# Fitting a nanobody to a bacterial cupin

The surface this nanobody covers on its target, a bacterial cupin, combines strands bearing hydrophobic side chains and histidines, short helical segments, largely polar loops and the C-terminal tail.

The target sequence is: MGIEIKDFNNPDENISKFNNANVDVVKVGDQRMMRITAQPGWKWSNDVKPHVGTESCQTNHLGYIAEGTICVRMDDGTEATYTKGQAYSITPGHDAWVVGDETAVAIEFHGAWGE

The starting nanobody is: QVQLQESGGGLVQPGSSLRLSCAASGFTFDRYNMHWVRQAPGKGPEWVSIIGSDGRVTNYATSVKGRFSISRDNPSKTLYLQMNSLRPEDSAVYYCARQEPYGWFGPGPLDGFKYRGQGTQVTVSS

Predicted complex (target, then binder):
């Protein structure tokens, strides 16, 4: 109602079960926003795939890179690299990894979960 | 309370078609990506397909690509799987599942089935 302020350092949910990555989730304005912090060496196929039932990530993403650099490779071989200040939209069927020796921080936007 | 209810399974011969439905309630259906997952006896869950919340983006497991088609009708809160050219290896219990909102993680055996239905049996045999 009006103005709602949330802090990713005091998140509504935290997901830290994956190697080399941490996710802080806030619910603000009926939306879920996530801060994903991924360390150098993080790769979805190494660090996330063992916990999910798919050969590649089947989630779509909308967000931007606040720090660092991420490379995404789609199942068809298309690749793109995203770095600080760039927004991205990624469709299902991809792998992703941190590029270089800088921690990557992404902010992702998901629709209101309503519940 | 989130509820998902699959229907439309049955016993069919190879080469047949079936259309599965999933009725959803208790959440804002049009804000969630949805999946189909299947599990054959003695095997772990196998991801089948995803459809984006507005129906514009789809993807399929390689084993079903070209034969299966996922769709949704957001006004009626219903998810569908059209299964054509069915094979004996498609025999399984089919589940619809709501995607968890973790962005980078996708569905999985531990977290990706938090909200799923009871399943509908598809048996393909001659």
């Amino acid at each position: 109602m009006g103005i709602e302020i949330k802090d990713f350092n005091n998140p509504d949910e935290n997901i830290s079960k994956f190697n080399n990555a941490n996710v802080d989730v806030v619910k603000v304005g009926d939306q879920r926003m996530m801060r994903i912090t991924a360390q150098p060496g993080w790769k979805w196929s190494n660090d996330v795939k063992p916990h999910v039932g798919t050969e590649s990530c089947q989630t779509n993403h909308l967000g931007y890179i606040a720090e660092g650099t991420i490379c995404v490779r789609m199942d068809d071989g298309t690749e793109a690299t995203y770095t600080k200040g760039q927004a991205y939209s990624i469709t299902p069927g991809h792998d992703a990894w941190v590029v270089g020796d800088e921690t990557a921080v992404a902010i992702e936007f998901h629709g209101a979960w309503g519940e | 309370q989130v509820q998902l209810q699959e229907s439309g399974g049955g016993l069919v011969q190879p080469g047949s078609s079936l259309r599965l439905s999933c009725a959803a309630s208790g959440f804002t259906f049009d804000r969630y990506n949805m999946h189909w997952v299947r599990q054959a006896p003695g095997k772990g869950p196998e991801w089948v397909s995803i459809i984006g919340s507005d129906g514009r983006v789809t993807n399929y497991a390689t084993s079903v690509k070209g034969r299966f088609s996922i769709s949704r009708d957001n006004p009626s809160k219903t998810l569908y799987l059209q299964m054509n050219s069915l094979r004996p290896e498609d025999s399984a219990v089919y589940y619809c599942a709501r995607q968890e909102p973790y962005g980078w993680f996708g569905p999985g055996p531990l977290d990706g089935f938090k909200y799923r239905g009871q399943g509908t049996q598809v048996t393909v045999s001659s």

Numbering runs sequentially along each chain and follows no antibody scheme. All structures and outcomes here are computed predictions, untested by experiment.

At the start, the binder's CDR1 meets the target's tail at E115, CDR2 lies against target Q58, T91 and P92, and CDR3 reaches across the strands. Each step mutates the best design so far and is compared with it. Only improvements are carried forward.

## CDR2 and the CDR3 loop

Is a variant with T58→K and G108→S likely to gain or lose affinity? It is predicted to gain, and both mutations are kept. Binder G108 only grazes the target, whereas serine rests against target V52 and hydrogen-bonds to its backbone. Binder position 58 makes no lasting contact either way, but nearby N59 and T62 gain hydrogen bonds to target P92 and E55, respectively. Either mutation could be responsible.

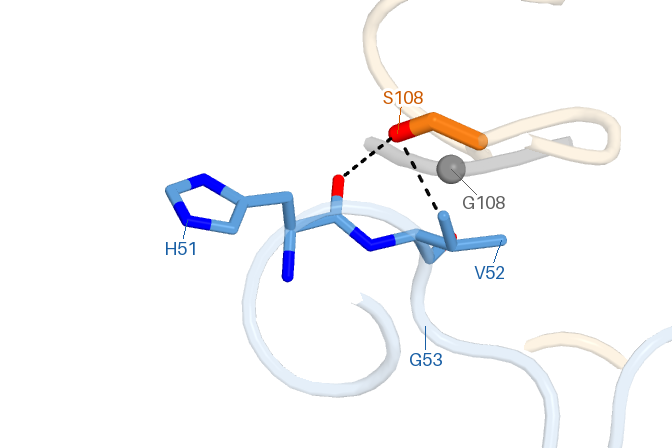
G108→S beside target H51, V52 and G53, with the old side chain gray, the new one orange and target residues blue. In every panel, a dashed line is a polar contact in that particular model; the discussion ignores those that don't recur across predictions.

Do V57→I and P107→G make this a better binder? No, they are predicted to make a worse one. Binder V57 leans on target P92, P107 has no steady partner, and the variant cannot be placed reliably. Isoleucine may crowd its neighbor, or glycine may slacken CDR3.

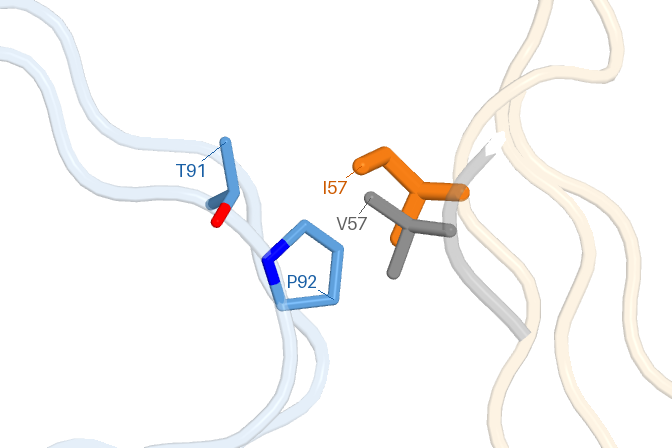
V57→I beside target T91 and P92.

Does W104→F damage binding? It doesn't: modelled binding is about the same, and tryptophan stays. The binder's tryptophan touches target I36, W42, H61, A96 and E108, with hydrogen bonds to W44 and E108. Phenylalanine retains only W42 and H61, while binder Q99 gains a hydrogen bond to the backbone of target Q58, perhaps offsetting the loss.

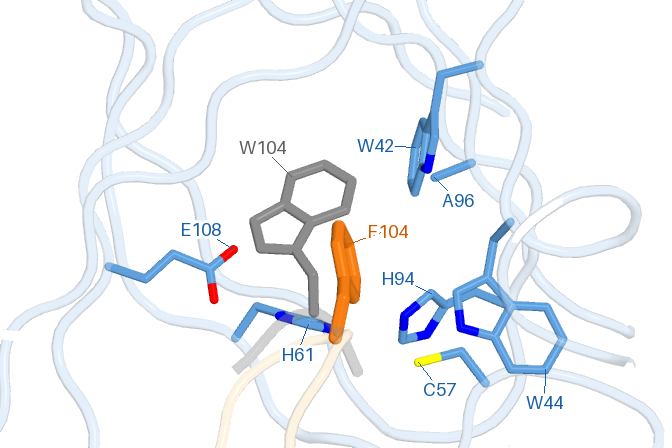
W104→F among target W42, W44, H61, A96 and E108.

Do P101→I and F105→I strengthen or weaken the complex? They greatly weaken it in the prediction, leaving no dependable pose. Binder P101 lies against target H110, and F105 against the hydrophobic F18, A21, V23 and V48. A branched isoleucine may fill that patch less well than a flat ring, and removing proline may loosen the loop.

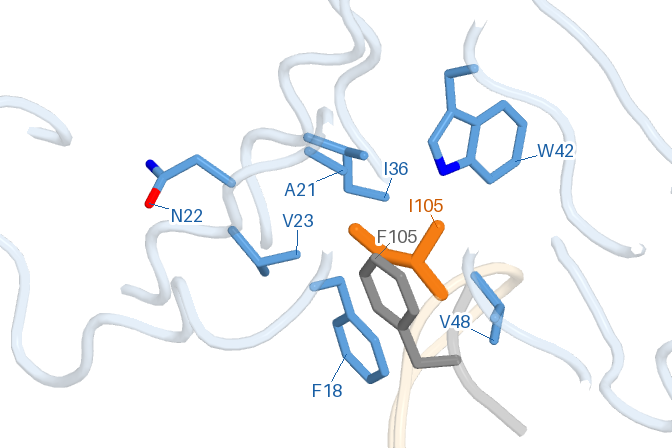
F105→I among target F18, A21, V23 and V48.

What do P107→D and F113→M do to binding? They strengthen predicted binding, and both are carried forward. Unlike the proline, binder D107 reaches target T59, a polar neighbor that plausibly suits it. Binder Q99 also gains a hydrogen bond to the backbone of target Q58. Binder position 113 has no steady contact before or after, though an indirect contribution remains possible.

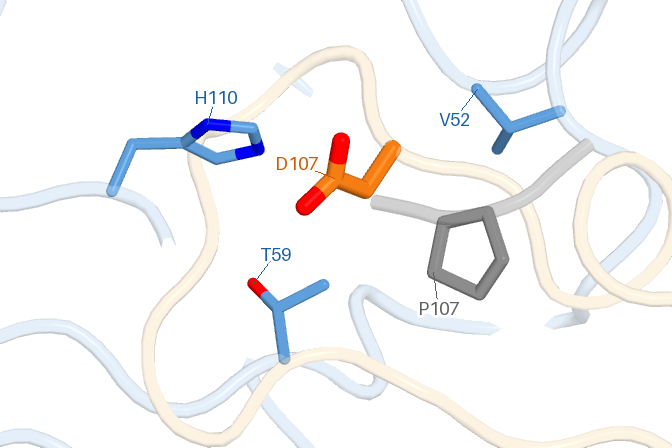
P107→D near target V52, T59 and H110.

What does Q99→Y do to the interaction? It is expected to loosen it severely. Binder Q99 fits against target T59 while bonding to the backbone of Q58, and the tyrosine variant finds no convincing placement. A bulky, rigid ring probably cannot reproduce the fit of a slender, flexible amide side chain.

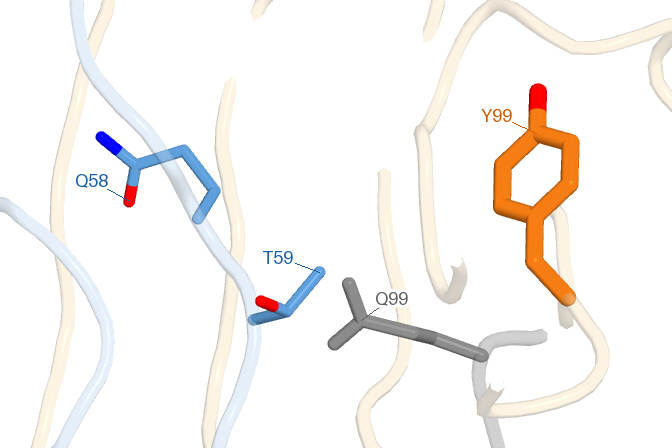
Q99→Y near target Q58 and T59, with the variant laid onto the earlier design's pose.

Is G103→A likely to gain or lose affinity? The prediction is a gain, so alanine is kept. The binder backbone here trades a hydrogen bond with the backbone of target N60 for one with target H110. Because alanine allows fewer backbone shapes than glycine, its methyl group may help by steadying the loop in a useful conformation.

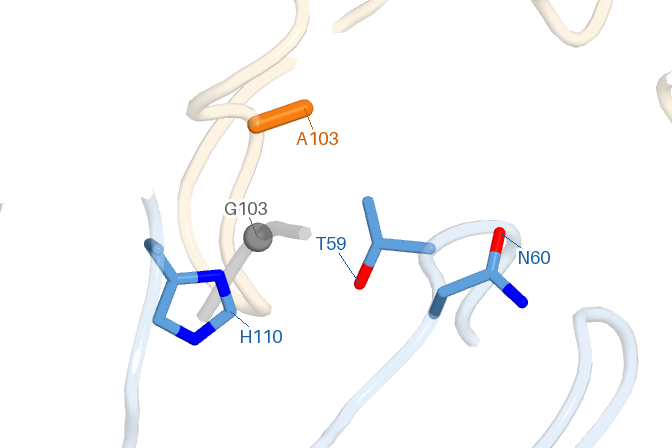
G103→A beside target T59, N60 and H110.

## The target's Q58–P92 surface and neighboring strands

Does I50→F make this a better binder? No, the modelled result is far worse. Both side chains touch target Q58 and P92. Elsewhere, binder W47 gains contact with target E55, while binder Q99 loses target T59. These modest changes hardly explain so large a drop, although the ring may be too bulky here.

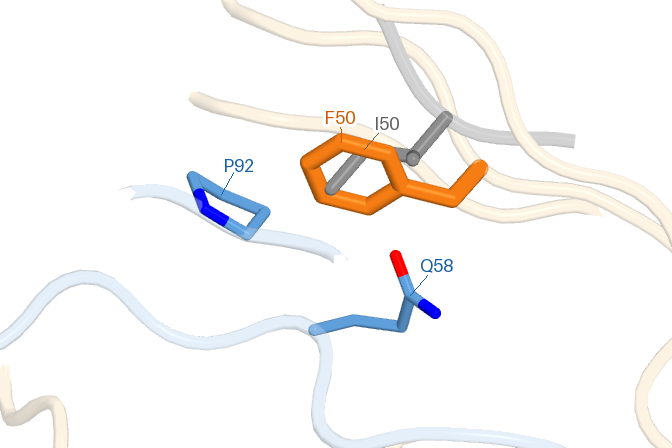
I50→F beside target Q58 and P92.

Do P101→G and W104→F together damage binding? They do: predicted binding suffers badly, and the pose shifts. In the best design so far, binder W104 now sits against target I15, F18, V23, M34 and H110. The phenylalanine lands instead among target W42, W44, C57, H61 and A96. Binder G101 gains a backbone hydrogen bond to target H110, but binder Q99 loses its hold on target Q58 and T59. Extra flexibility may let the loop rearrange, though this step alone cannot separate the mutations.

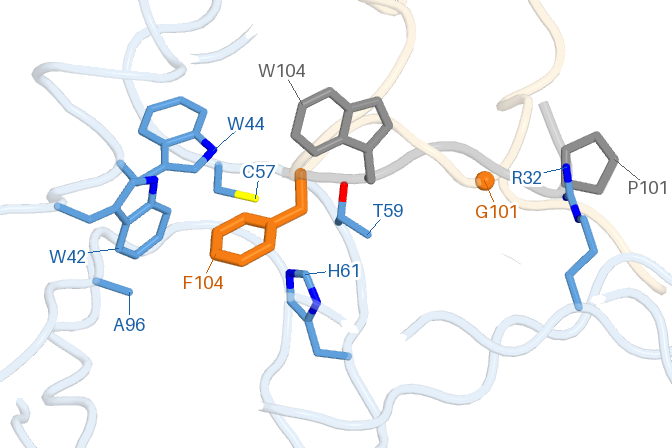
W104→F and P101→G near target R32, W42, W44 and H61, with the old binder laid onto the new pose.

Does I50→R strengthen or weaken the complex? It sharply weakens the computed complex. Isoleucine nestles against target Q58 and P92, whereas the arginine variant has no trustworthy pose. Burying a charge is costly, but since neutral phenylalanine also fares badly, limited room is the simpler inference.

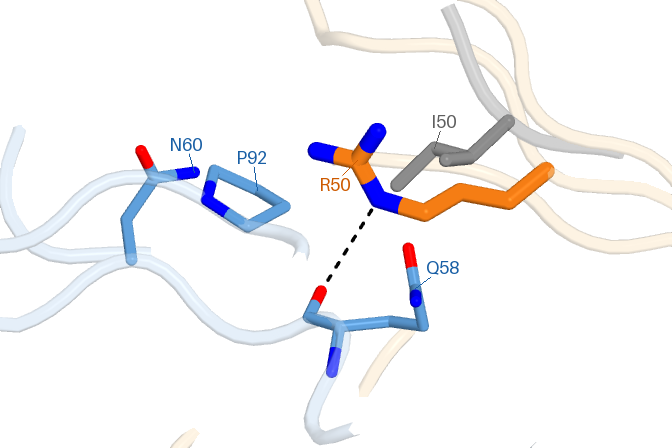
I50→R beside target Q58, N60 and P92.

## The target's tail and the patch around H110

What does Y32→K do to binding? It weakens predicted binding. Binder Y32 only brushes target E115, and lysine forms no lasting contact despite its complementary charge. Binder Q99, A103 and W104 also lose contacts with target T59, H110 and F18, respectively, suggesting that this CDR1 position helps support CDR3.

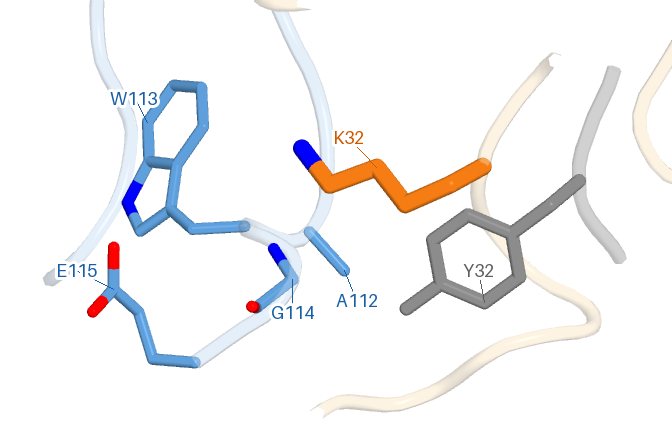
Y32→K near target A112, W113, G114 and E115.

What does W104→F alone do to the interaction now? It tightens the modelled interaction and is kept. Phenylalanine retains target I15, F18, M34 and H110, giving up only V23, so the smaller ring may sit more comfortably on this largely hydrophobic patch. The same mutation makes no real difference in the earlier design, where tryptophan has other neighbors: a substitution's value depends on its setting. This result also points to P101→G as the damaging part of the earlier pair.

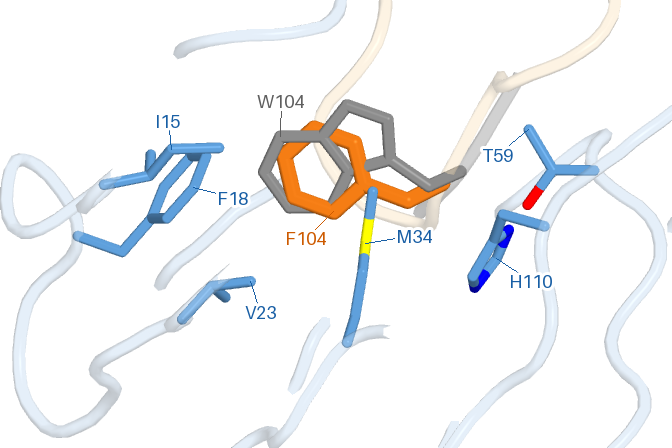
W104→F among target I15, F18, V23, M34 and H110.

Is a variant with R31→W and S108→V likely to gain or lose affinity? It is predicted to lose a great deal. Tryptophan preserves arginine's contact with target W113 and adds G114. Valine, which has no hydroxyl, loses serine's hydrogen bond and packing with target V52, and several other CDR3 contacts disappear. Losing serine is a plausible cause, but neither mutation is tested alone.

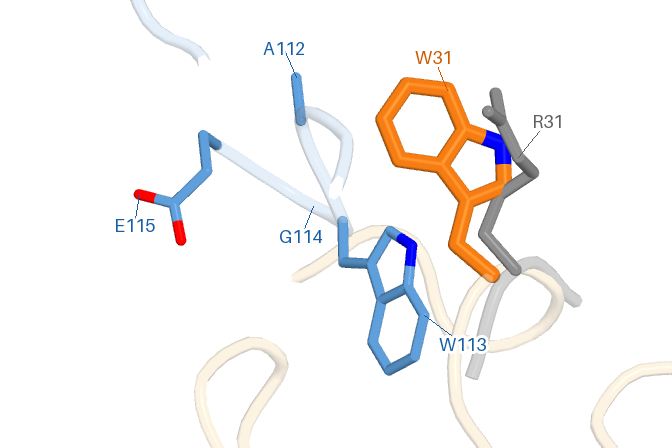
R31→W beside target A112, W113, G114 and E115.

Do R56→K and A103→G make this a better binder? No, they are expected to make a much worse one. Binder position 56 has no steady partner in either form. Glycine gives up alanine's backbone hydrogen bond to target H110, and binder Y102 loses that histidine too. This fits the earlier benefit of alanine, without clearing R56→K.

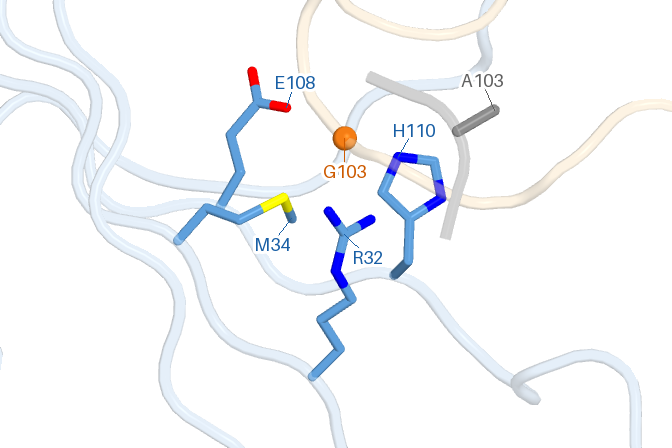
A103→G near target R32, M34, E108 and H110, with the old binder laid onto the new pose.

Do R31→H and P101→G damage binding? They do: computed binding suffers heavily, and the pose moves. Histidine loses arginine's contact with target W113. Glycine loses proline's packing against target A112 and its backbone hydrogen bond with G111. Binder F104 again moves toward target W42, H61 and A96, suggesting that proline holds the loop in place, although histidine may share the blame.

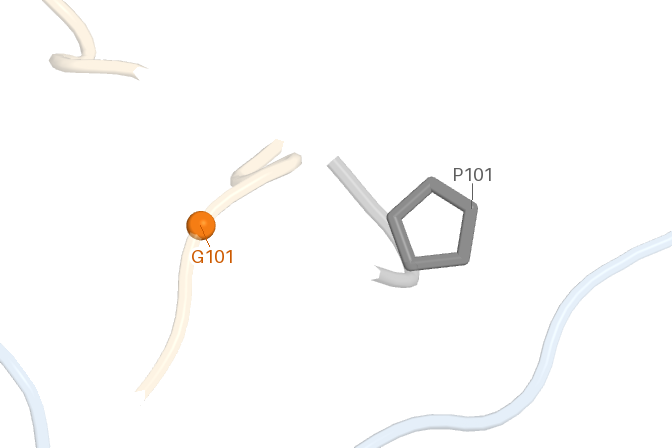
P101→G, with the old binder laid onto the new pose and no target residue close enough to draw.

Does F104→S strengthen or weaken the complex? It is predicted to weaken it. Of the ring's target partners, I15, F18, M34 and H110, serine keeps only M34. Neighboring binder F105 gains contact with M34 but loses its backbone hydrogen bond to target W44. A small polar side chain probably leaves too much of this patch uncovered.

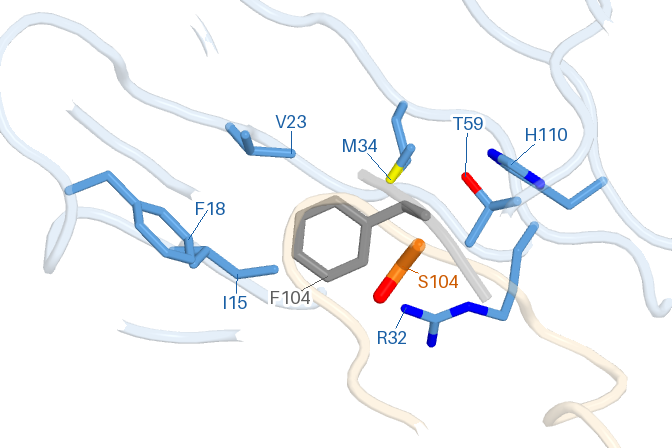
F104→S among target I15, F18, M34 and H110.

What do Y32→L and L110→V do to binding? Nothing notable: predicted binding holds steady, and neither is adopted. Binder Y32 now rests against target E115 and hydrogen-bonds to the backbone of W113, while leucine does neither. At binder position 110, packing against target G53 dwindles to a light touch. These contacts appear dispensable, at least in this combination.

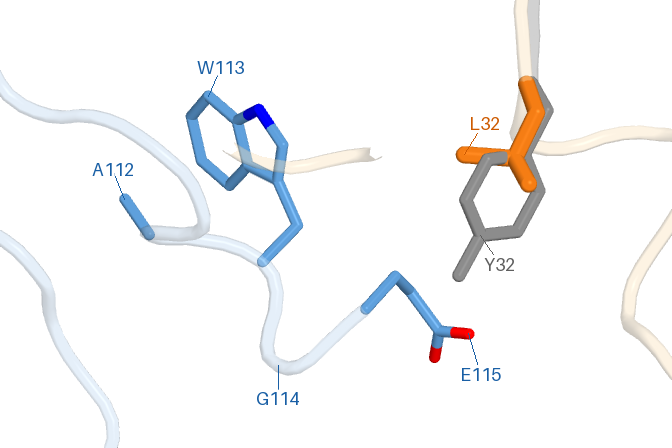
Y32→L near target A112, W113, G114 and E115.

What does Y32→E do to the interaction? It greatly loosens the modelled interaction. Glutamate loses tyrosine's contacts with target W113 and E115, and binder Q99 slips off target T59. The leucine variant loses the same tail contacts without harm, so charge is the likelier problem. Both charged replacements do poorly, and repulsion from target E115 may add to glutamate's cost.

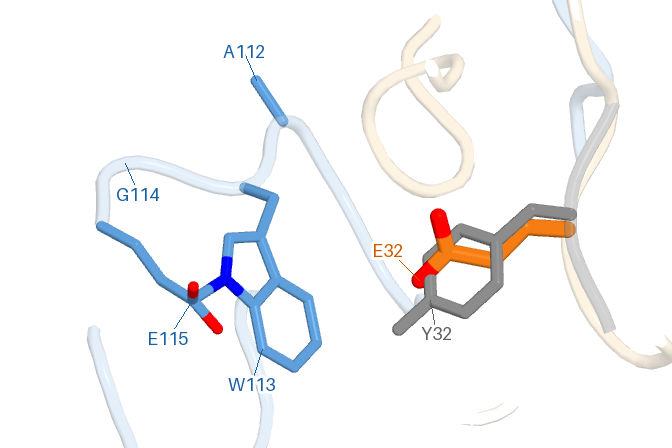
Y32→E near target A112, W113, G114 and E115.

## The whole interface

The best design overall carries T58→K, G103→A, W104→F, P107→D, G108→S and F113→M. It is predicted to bind far better than the starting nanobody, with a confidently modelled interface.

Its sequence is: QVQLQESGGGLVQPGSSLRLSCAASGFTFDRYNMHWVRQAPGKGPEWVSIIGSDGRVKNYATSVKGRFSISRDNPSKTLYLQMNSLRPEDSAVYYCARQEPYAFFGDSPLDGMKYRGQGTQVTVSS

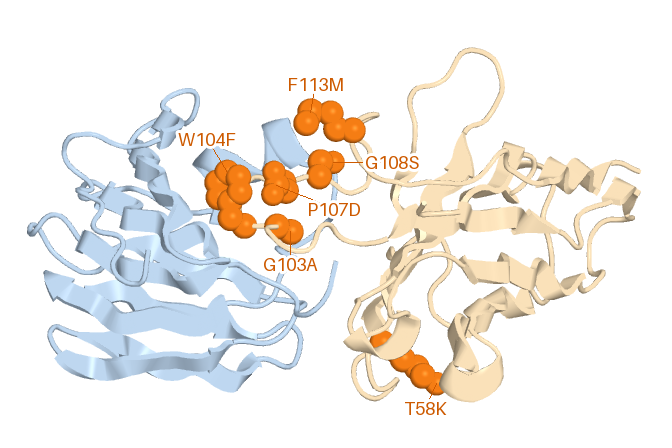
The final complex, with the target pale blue, the binder pale orange and side chains that differ from the start shown as orange spheres.

The predictions favor a CDR3 that presents two aromatic rings. Binder F104 covers target I15, F18, M34 and H110, where it does better than tryptophan or serine. Binder F105, changed only as part of a pair, covers target F18, V23, I36, W42, W44 and V48. Just before them, binder P101 and A103 make backbone hydrogen bonds to target G111 and H110, and variants that introduce glycine at either position fare much worse.

Around this core, the predictions favor modestly sized side chains: a compact, hydrophobic I50 against target Q58 and P92, a slender, polar Q99 against target Q58 and T59, and probably the hydroxyl of S108 at target V52. Beside the tail, they favor an uncharged tyrosine or leucine at binder position 32 and, less certainly, keeping binder R31 against target W113. They argue against added bulk at binder positions 50 and 99, either charge at 32, a small polar residue at 104, and extra flexibility in the stretch of CDR3 that leads to the two rings.